Researcher: What is the starting design, and how does it sit?

Modeller: It is a nanobody against a carrier domain-containing protein from Planctomycetota. The structures are computed, as is every verdict on whether binding rises, falls or holds; nothing is measured.

Researcher: The target sequence is: MSNQVIDASTILSWLQNRISQELGCTVDEVDFDQPLDLLGLDSVSLLWIAGELAEWLKIEITTSMVFEDTSLPVLSQKTYALYVASNSAT

The starting nanobody, numbered sequentially, is: QVQLVESGGGLVQAGGSLRLSCAVSGRTPGNQALGWFRQAPGKEREFVATILTIFDFPLYADSVKGRFTISRDTAKNMVFLQMNSLKIEDTALYYCAVLTRPSSNPSQQEGYAVYWGQGTQVTVSS

Predicted complex (target, then binder):
């Protein structure tokens, strides 16, 4: 995804790359389908990355969205839905 | 350019309270970690508290948990440190700081600080 069109897959790719950077590894070395708390990040790092995502998308993310028993695909879908809602022509 | 100005320090008896304020001026990003550090005479500067601004999520050093509360006022672009049940060992020069990111490891927090205030002195007497 090299353009400025944002969809759920763009958000997922951004998260995968950002988390891999935090872990000091490549995206291929992580199983992103497992729950977020099993990826090897502490709560502070997860919240910080979620804050970067919120700032990028201009959305509000809650701590419950991050700390609920969720995975990156689920988080990307939730944040995309918020992104669409905030940018819809109404 | 970001500038930080601390105030509210002073002399207080043990068991007393003080509230420190930090005015943050200049352009700041929306996703920030803002915090308080302190340096006692003859000691290294140590982490006290930070707040992740998007979530209003606080982090505290173990030595101050339950006694200190970090908060902020977004409209005034200010950060506060409410210090209760003060002890003689809380005597220090207290600094406000902006961090590029937070850390769950208290010893690494200072390494992320990029803007510092000049500090405000807190002196706790018996």
């Amino acid at each position: 995804m090299s353009n400025q069109v944002i969809d759920a897959s763009t958000i997922l790719s951004w998260l995968q790359n950002r988390i891999s950077q935090e872990l000091g590894c490549t995206v291929d070395e992580v199983d992103f389908d497992q729950p977020l708390d099993l990826l090897g990040l502490d709560s502070v790092s997860l919240l910080w990355i979620a804050g970067e995502l919120a700032e990028w998308l201009k959305i509000e993310i809650t701590t419950s969205m991050v700390f609920e028993d969720t995975s990156l695909p689920v988080l990307s879908q939730k944040t995309y839905a918020l992104y669409v809602a905030s940018n819809s022509a109404t | 350019q970001v500038q930080l100005v601390e105030s509210g320090g002073g002399l207080v008896q043990a068991g007393g309270s003080l509230r420190l304020s930090c005015a943050v001026s200049g352009r700041t990003p929306g996703n920030q970690a803002l915090g308080w550090f302190r340096q006692a005479p003859g000691k290294e500067r140590e982490f006290v508290a930070t707040i992740l601004t998007i979530f209003d999520f606080p982090l505290y050093a173990d030595s101050v948990k339950g006694r200190f509360t970090i908060s902020r006022d977004t409209a005034k672009n200010m950060v506060f440190l409410q210090m209760n049940s003060l002890k003689i060992e809380d005597t220090a020069l207290y600094y406000c700081a902006v961090l590029t990111r937070p850390s769950s490891n208290p010893s690494q927090q200072e390494g992320y600080a990029v803007y510092w205030g000049q500090g405000t002195q807190v002196t706790v007497s018996s």

Which parts meet?

Modeller: The nanobody covers a largely helical surface. Asn31 in CDR1 lies against target Trp48, Gly51 and Glu55. Phe55 in CDR2 nestles among target Leu47, Ala50, Gly51, Ile61, Thr62 and Thr63. In CDR3, Arg101 forms a salt bridge with target Glu22, Pro102 touches target Val44 and Trp48, and Ser104 hydrogen-bonds to target Asp42.

Researcher: Is the mutant with G30Y and F57W predicted to bind worse than the start?

Modeller: No, better, so it becomes the running best. In CDR1, Gly30 offered a backbone hydrogen bond to target Glu55, whereas tyrosine rests against Ala54 and Glu55. In CDR2, tryptophan keeps Phe57's contact with target Leu47 and also reaches Thr63 and Phe67. The added aromatic surface probably helps, though this mutant cannot apportion the credit.

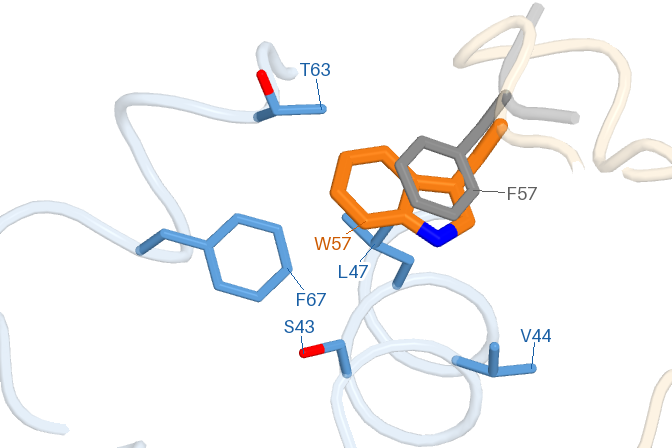
F57W near target Leu47, Thr63 and Phe67, with the old side chain gray, the new one orange and target residues blue. Each close-up shows one of several predicted models, with close polar atoms joined by dashes; the text follows the consensus of the predictions, so the two can differ.

Researcher: Does F55N weaken or strengthen the predicted grip?

Modeller: It weakens it greatly. Phenylalanine filled a mostly nonpolar patch around target Leu47, Ala50 and Ile61, and with asparagine the nanobody cannot be reliably placed. A small polar amide is presumably a poor substitute for that ring.

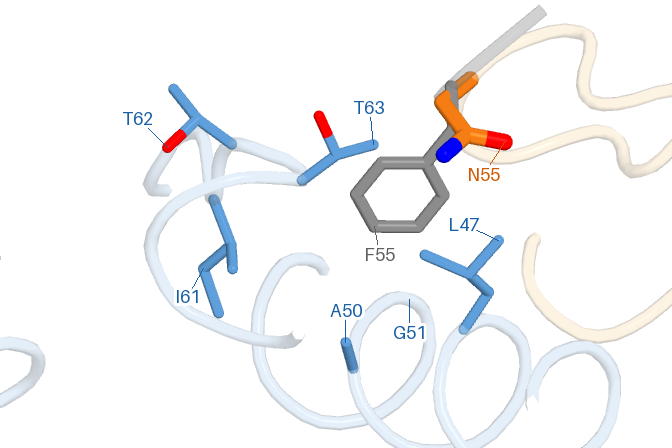
F55N with target Leu47, Ala50, Gly51 and Ile61 to Thr63.

Researcher: How is modelled binding affected by Y30P with L59S?

Modeller: Negatively. Proline still meets target Glu55 but loses Ala54, and serine in CDR2 only grazes target Val44, which leucine covered. The nanobody's Asn31 also swaps its hydrogen bond to Trp48's backbone for one from its own backbone to Glu55. Either mutation could be responsible.

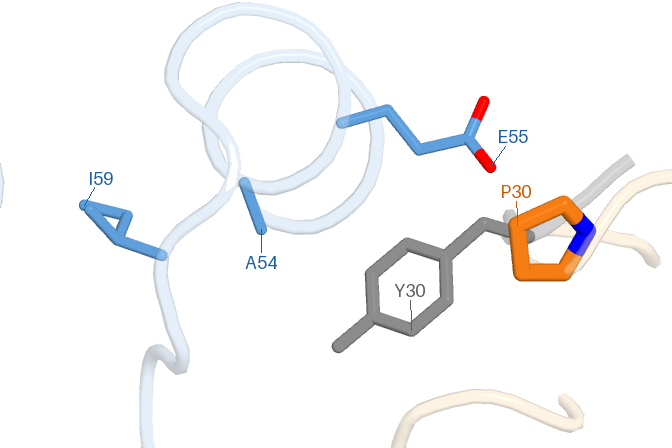
Y30P with target Ala54, Glu55 and Ile59.

Researcher: Is L59Q alone expected to bind worse than the running best?

Modeller: No, better, and it is carried forward. Glutamine touches target Val44 as leucine did, and the nanobody's Leu52 now reaches Val44 too. Glutamine may be long enough to keep the contact while its polar tip suits the surrounding water.

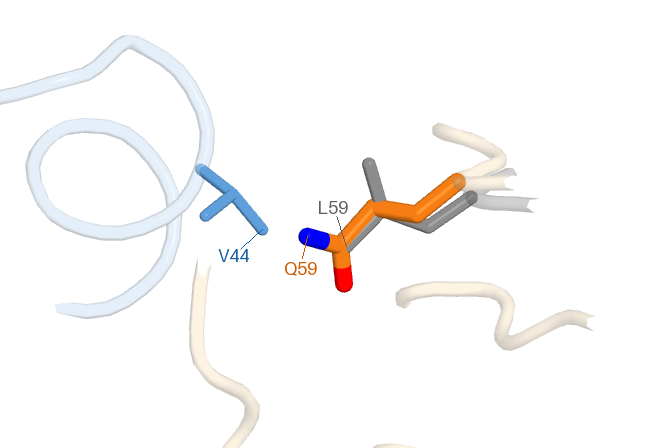
L59Q beside target Val44.

Researcher: Does R101K loosen or tighten the computed hold?

Modeller: It loosens it. Lysine keeps the salt bridge to target Glu22 and the contact with Trp48, and it avoids arginine's closeness to the like-charged target Arg18. The contacts therefore don't explain the loss, although arginine's broad, flat tip may fit better.

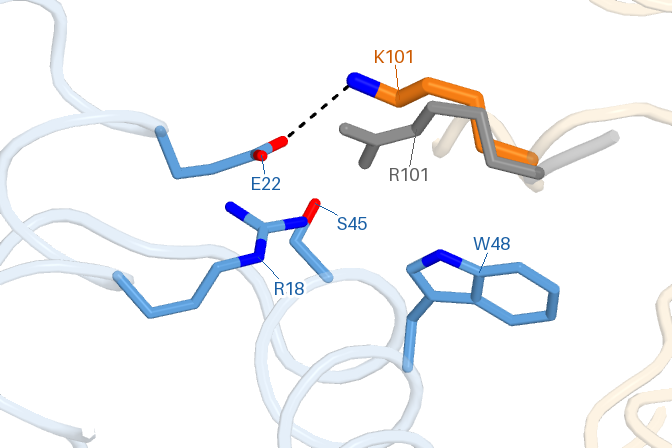
R101K with target Arg18, Glu22, Ser45 and Trp48.

Researcher: What does N31M do to predicted binding?

Modeller: It lowers it sharply. Methionine keeps target Trp48 and Gly51 and adds Glu52 and Glu55, but cannot make asparagine's hydrogen bond to the Trp48 backbone. The nanobody's Leu52 also leaves Val44, and its Phe55 leaves Gly51. That bond seems worth more than extra surface.

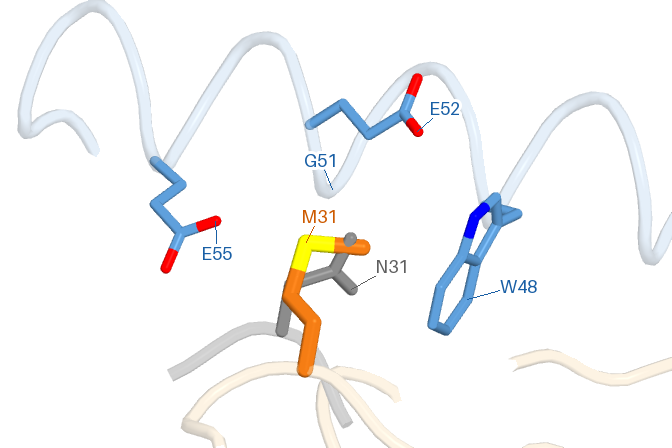
N31M with target Trp48, Gly51, Glu52 and Glu55.

Researcher: Is the mutant with N31L and F55L a worse binder in the prediction?

Modeller: Yes, far worse. Leu31 touches target Trp48, Gly51 and Glu52 without the hydrogen bond. Leu55 retains only target Thr62 and Thr63 from phenylalanine's patch, so a nonpolar side chain does not necessarily fill it. The two effects can't be separated here.

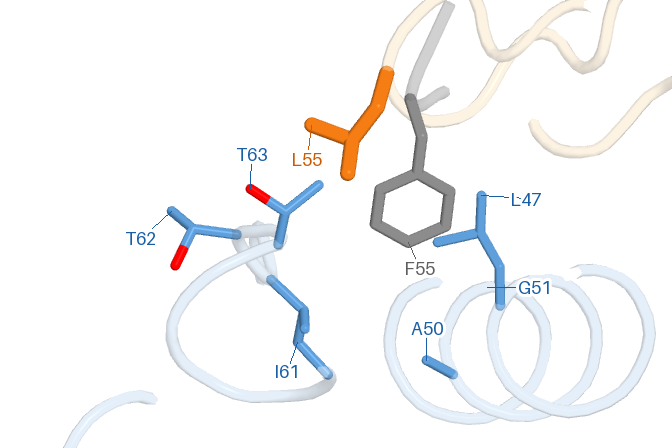
F55L with target Leu47, Ala50, Gly51 and Ile61 to Thr63.

Researcher: Does F55N, now with Gln59 present, weaken or strengthen the modelled grip?

Modeller: It weakens it drastically again. With the ring gone from the patch beside target Leu47, no trustworthy arrangement emerges, so Gln59 does not appear to compensate.

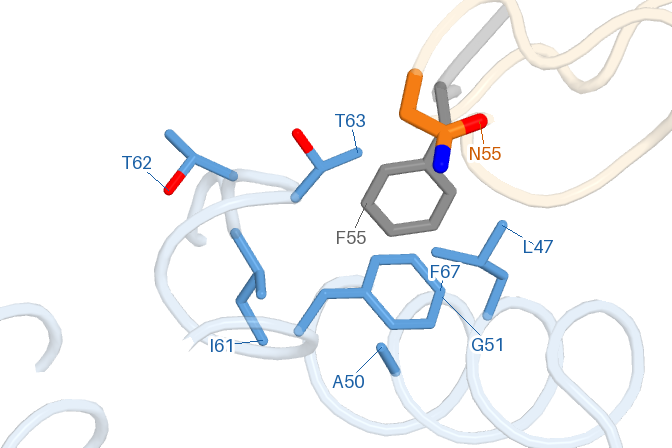
F55N with target Leu47, Ala50, Gly51, Ile61 to Thr63 and Phe67.

Researcher: How is predicted binding affected by L52I?

Modeller: Positively, making this the running best. In CDR2, isoleucine stays against target Leu47 and Trp48 but gives up leucine's contact with Val44. The contacts don't account for the gain; perhaps branching nearer the backbone steadies the loop.

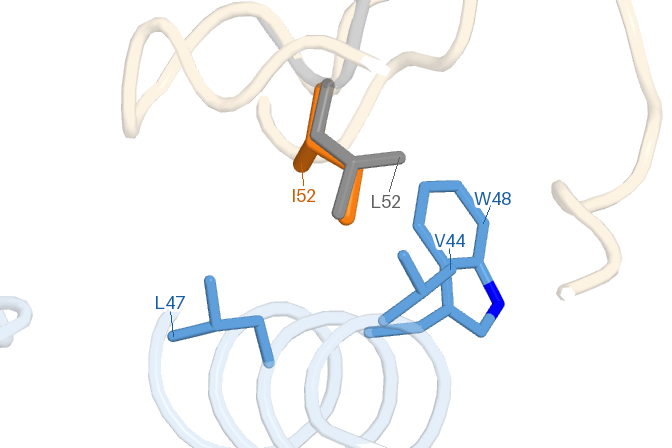
L52I with target Val44, Leu47 and Trp48.

Researcher: Is N31D computed to bind worse than that?

Modeller: Yes, much worse. Asparagine hydrogen-bonded to the Trp48 backbone and Glu55 of the target, while aspartate holds no lasting contact. Despite its similar shape, it lacks the amide hydrogen-bond donor, and it brings negative charge toward target Glu52 and Glu55. Both probably matter.

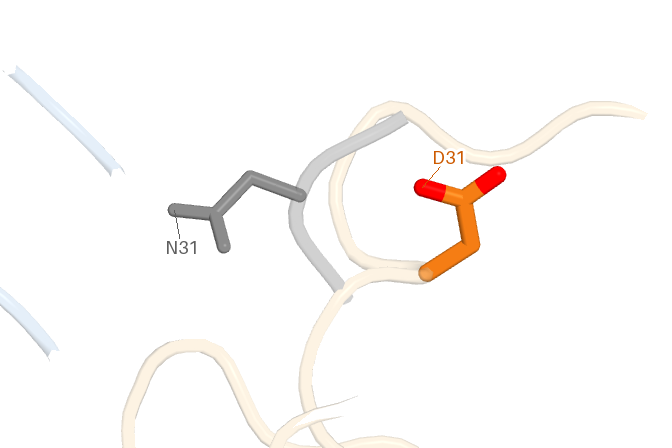
N31D, with the old binder laid onto the new pose and no target residue close enough to draw.

Researcher: Does N31K weaken or strengthen the expected grip?

Modeller: It weakens it severely. Lysine lies along target Trp48, Gly51 and Glu52, but forms no salt bridge and loses asparagine's hydrogen bonds. The position seems to need the short amide's geometry, which opposite charge cannot replace.

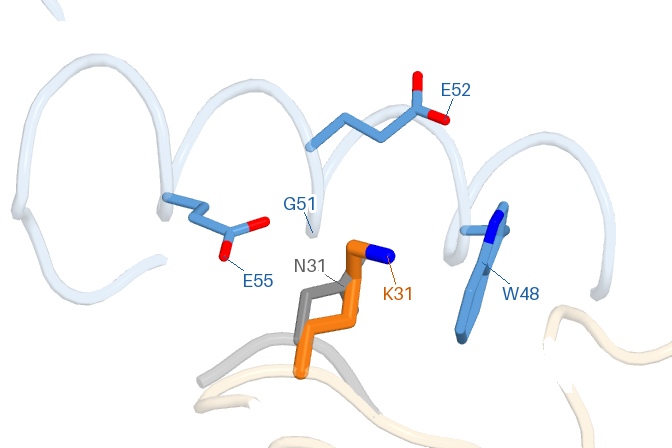
N31K with target Trp48, Gly51, Glu52 and Glu55.

Researcher: How does F55S affect computed binding?

Modeller: Very negatively. Serine merely brushes target Leu47 and Thr63, probably leaving most of phenylalanine's patch unfilled. The nanobody's Asn31 also stops resting against Glu55.

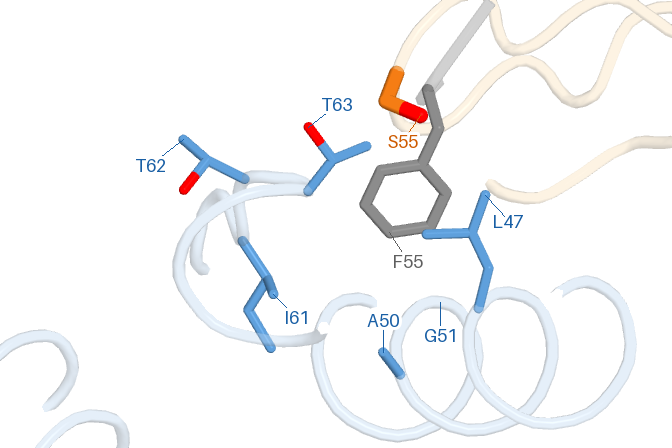
F55S with target Leu47, Ala50, Gly51 and Ile61 to Thr63.

Researcher: Is A33M predicted to bind worse than the running best?

Modeller: Yes, by a wide margin. This CDR1 position touches target Trp48 either way, but with methionine the nanobody's Ser104 loses target Asp42 and its Phe55 loses Ile61. The extra bulk may nudge the nanobody out of place.

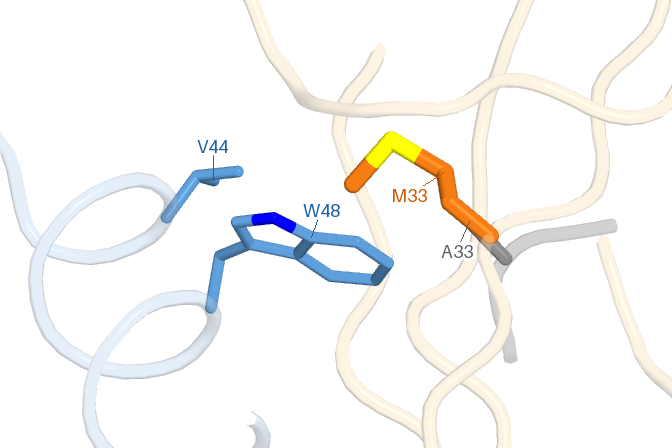
A33M with target Val44 and Trp48.

Researcher: Do Q32Y and S104F together weaken or strengthen the modelled hold?

Modeller: They weaken it greatly. Position 32 in CDR1 only skims target Trp48 before and after. Phe104 loses serine's hydrogen bond to target Asp42 and finds no stable partner, while the nanobody's Pro102 leaves Val44. A hydroxyl should suit that acid better than a nonpolar ring, but neither mutation is isolated.

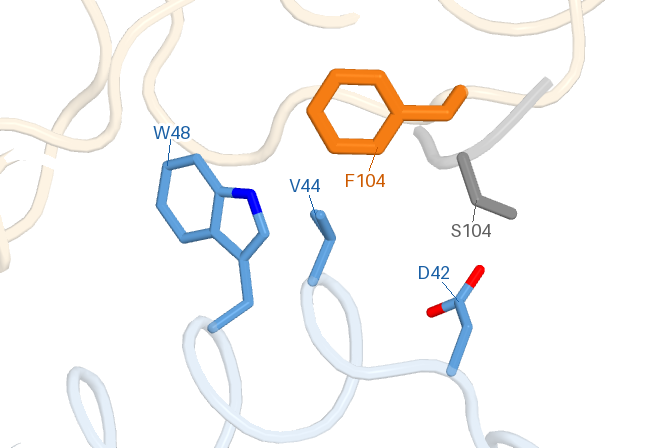
S104F with target Asp42, Val44 and Trp48.

Researcher: How is predicted binding affected by the reversion Y30G?

Modeller: Negatively. Glycine hardly reaches target Glu55 and leaves Ala54 uncovered. This isolates Tyr30 as a contributor, probably through the surface its ring covers.

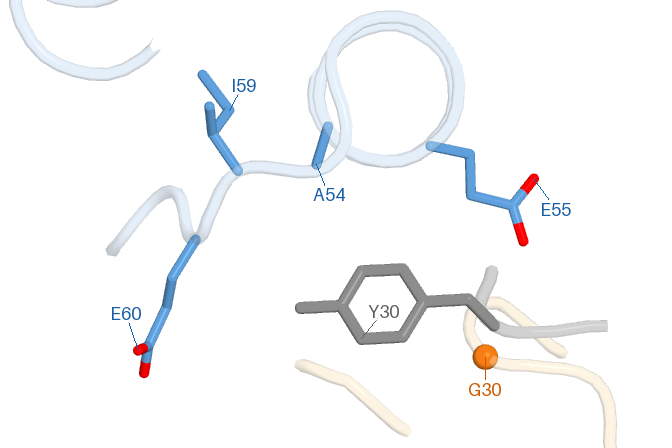
Y30G with target Ala54, Glu55, Ile59 and Glu60.

Researcher: Is the mutant with Y30K and Q32I expected to bind worse?

Modeller: Yes, far worse. Lysine loses tyrosine's contact with target Ala54 and scarcely meets Glu55, despite the opposite charge. Isoleucine, like glutamine, just skims Trp48. The nanobody's Asn31 and Ala33 also lose contact surface, suggesting that CDR1 shifts, though either mutation could cause that.

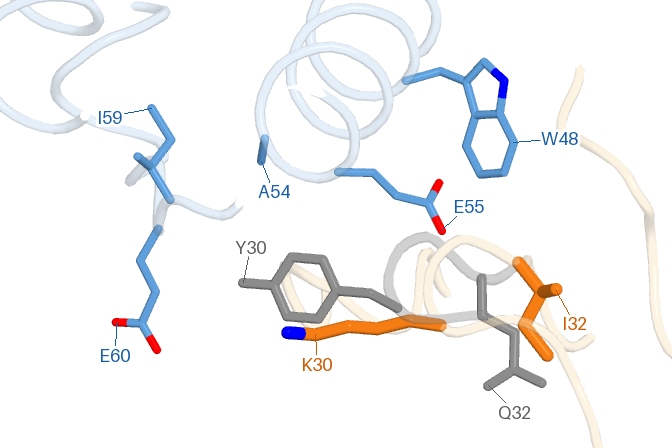
Y30K and Q32I with target Trp48, Ala54, Glu55, Ile59 and Glu60.

Researcher: Which design is best overall?

Modeller: The one carrying G30Y, L52I, F57W and L59Q. It is predicted to bind far better than the start, with a confidently modelled interface.

Its sequence is: QVQLVESGGGLVQAGGSLRLSCAVSGRTPYNQALGWFRQAPGKEREFVATIITIFDWPQYADSVKGRFTISRDTAKNMVFLQMNSLKIEDTALYYCAVLTRPSSNPSQQEGYAVYWGQGTQVTVSS

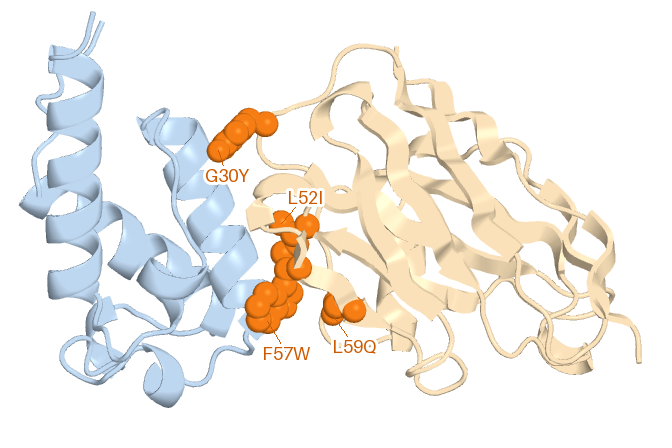
The final complex, with the target pale blue, the nanobody pale orange and side chains that differ from the start as orange spheres.

Researcher: What does this target want from a binder?

Modeller: The predictions favor a large aromatic ring at nanobody position 55, in the patch beside target Leu47, and asparagine at 31, bonding to the Trp48 backbone. Around these they favor tyrosine at 30 over target Ala54 and Glu55, a small residue at 33 and isoleucine at 52 against Trp48, glutamine at 59 beside Val44, and arginine at 101 facing Glu22. Trp57 reaching target Phe67 and Ser104 bonding to Asp42 belong to the best design, but neither is varied alone. The predictions argue against small or polar residues at 55, charged or nonpolar replacements at 31, bulk at 33, glycine at 30 and lysine at 101.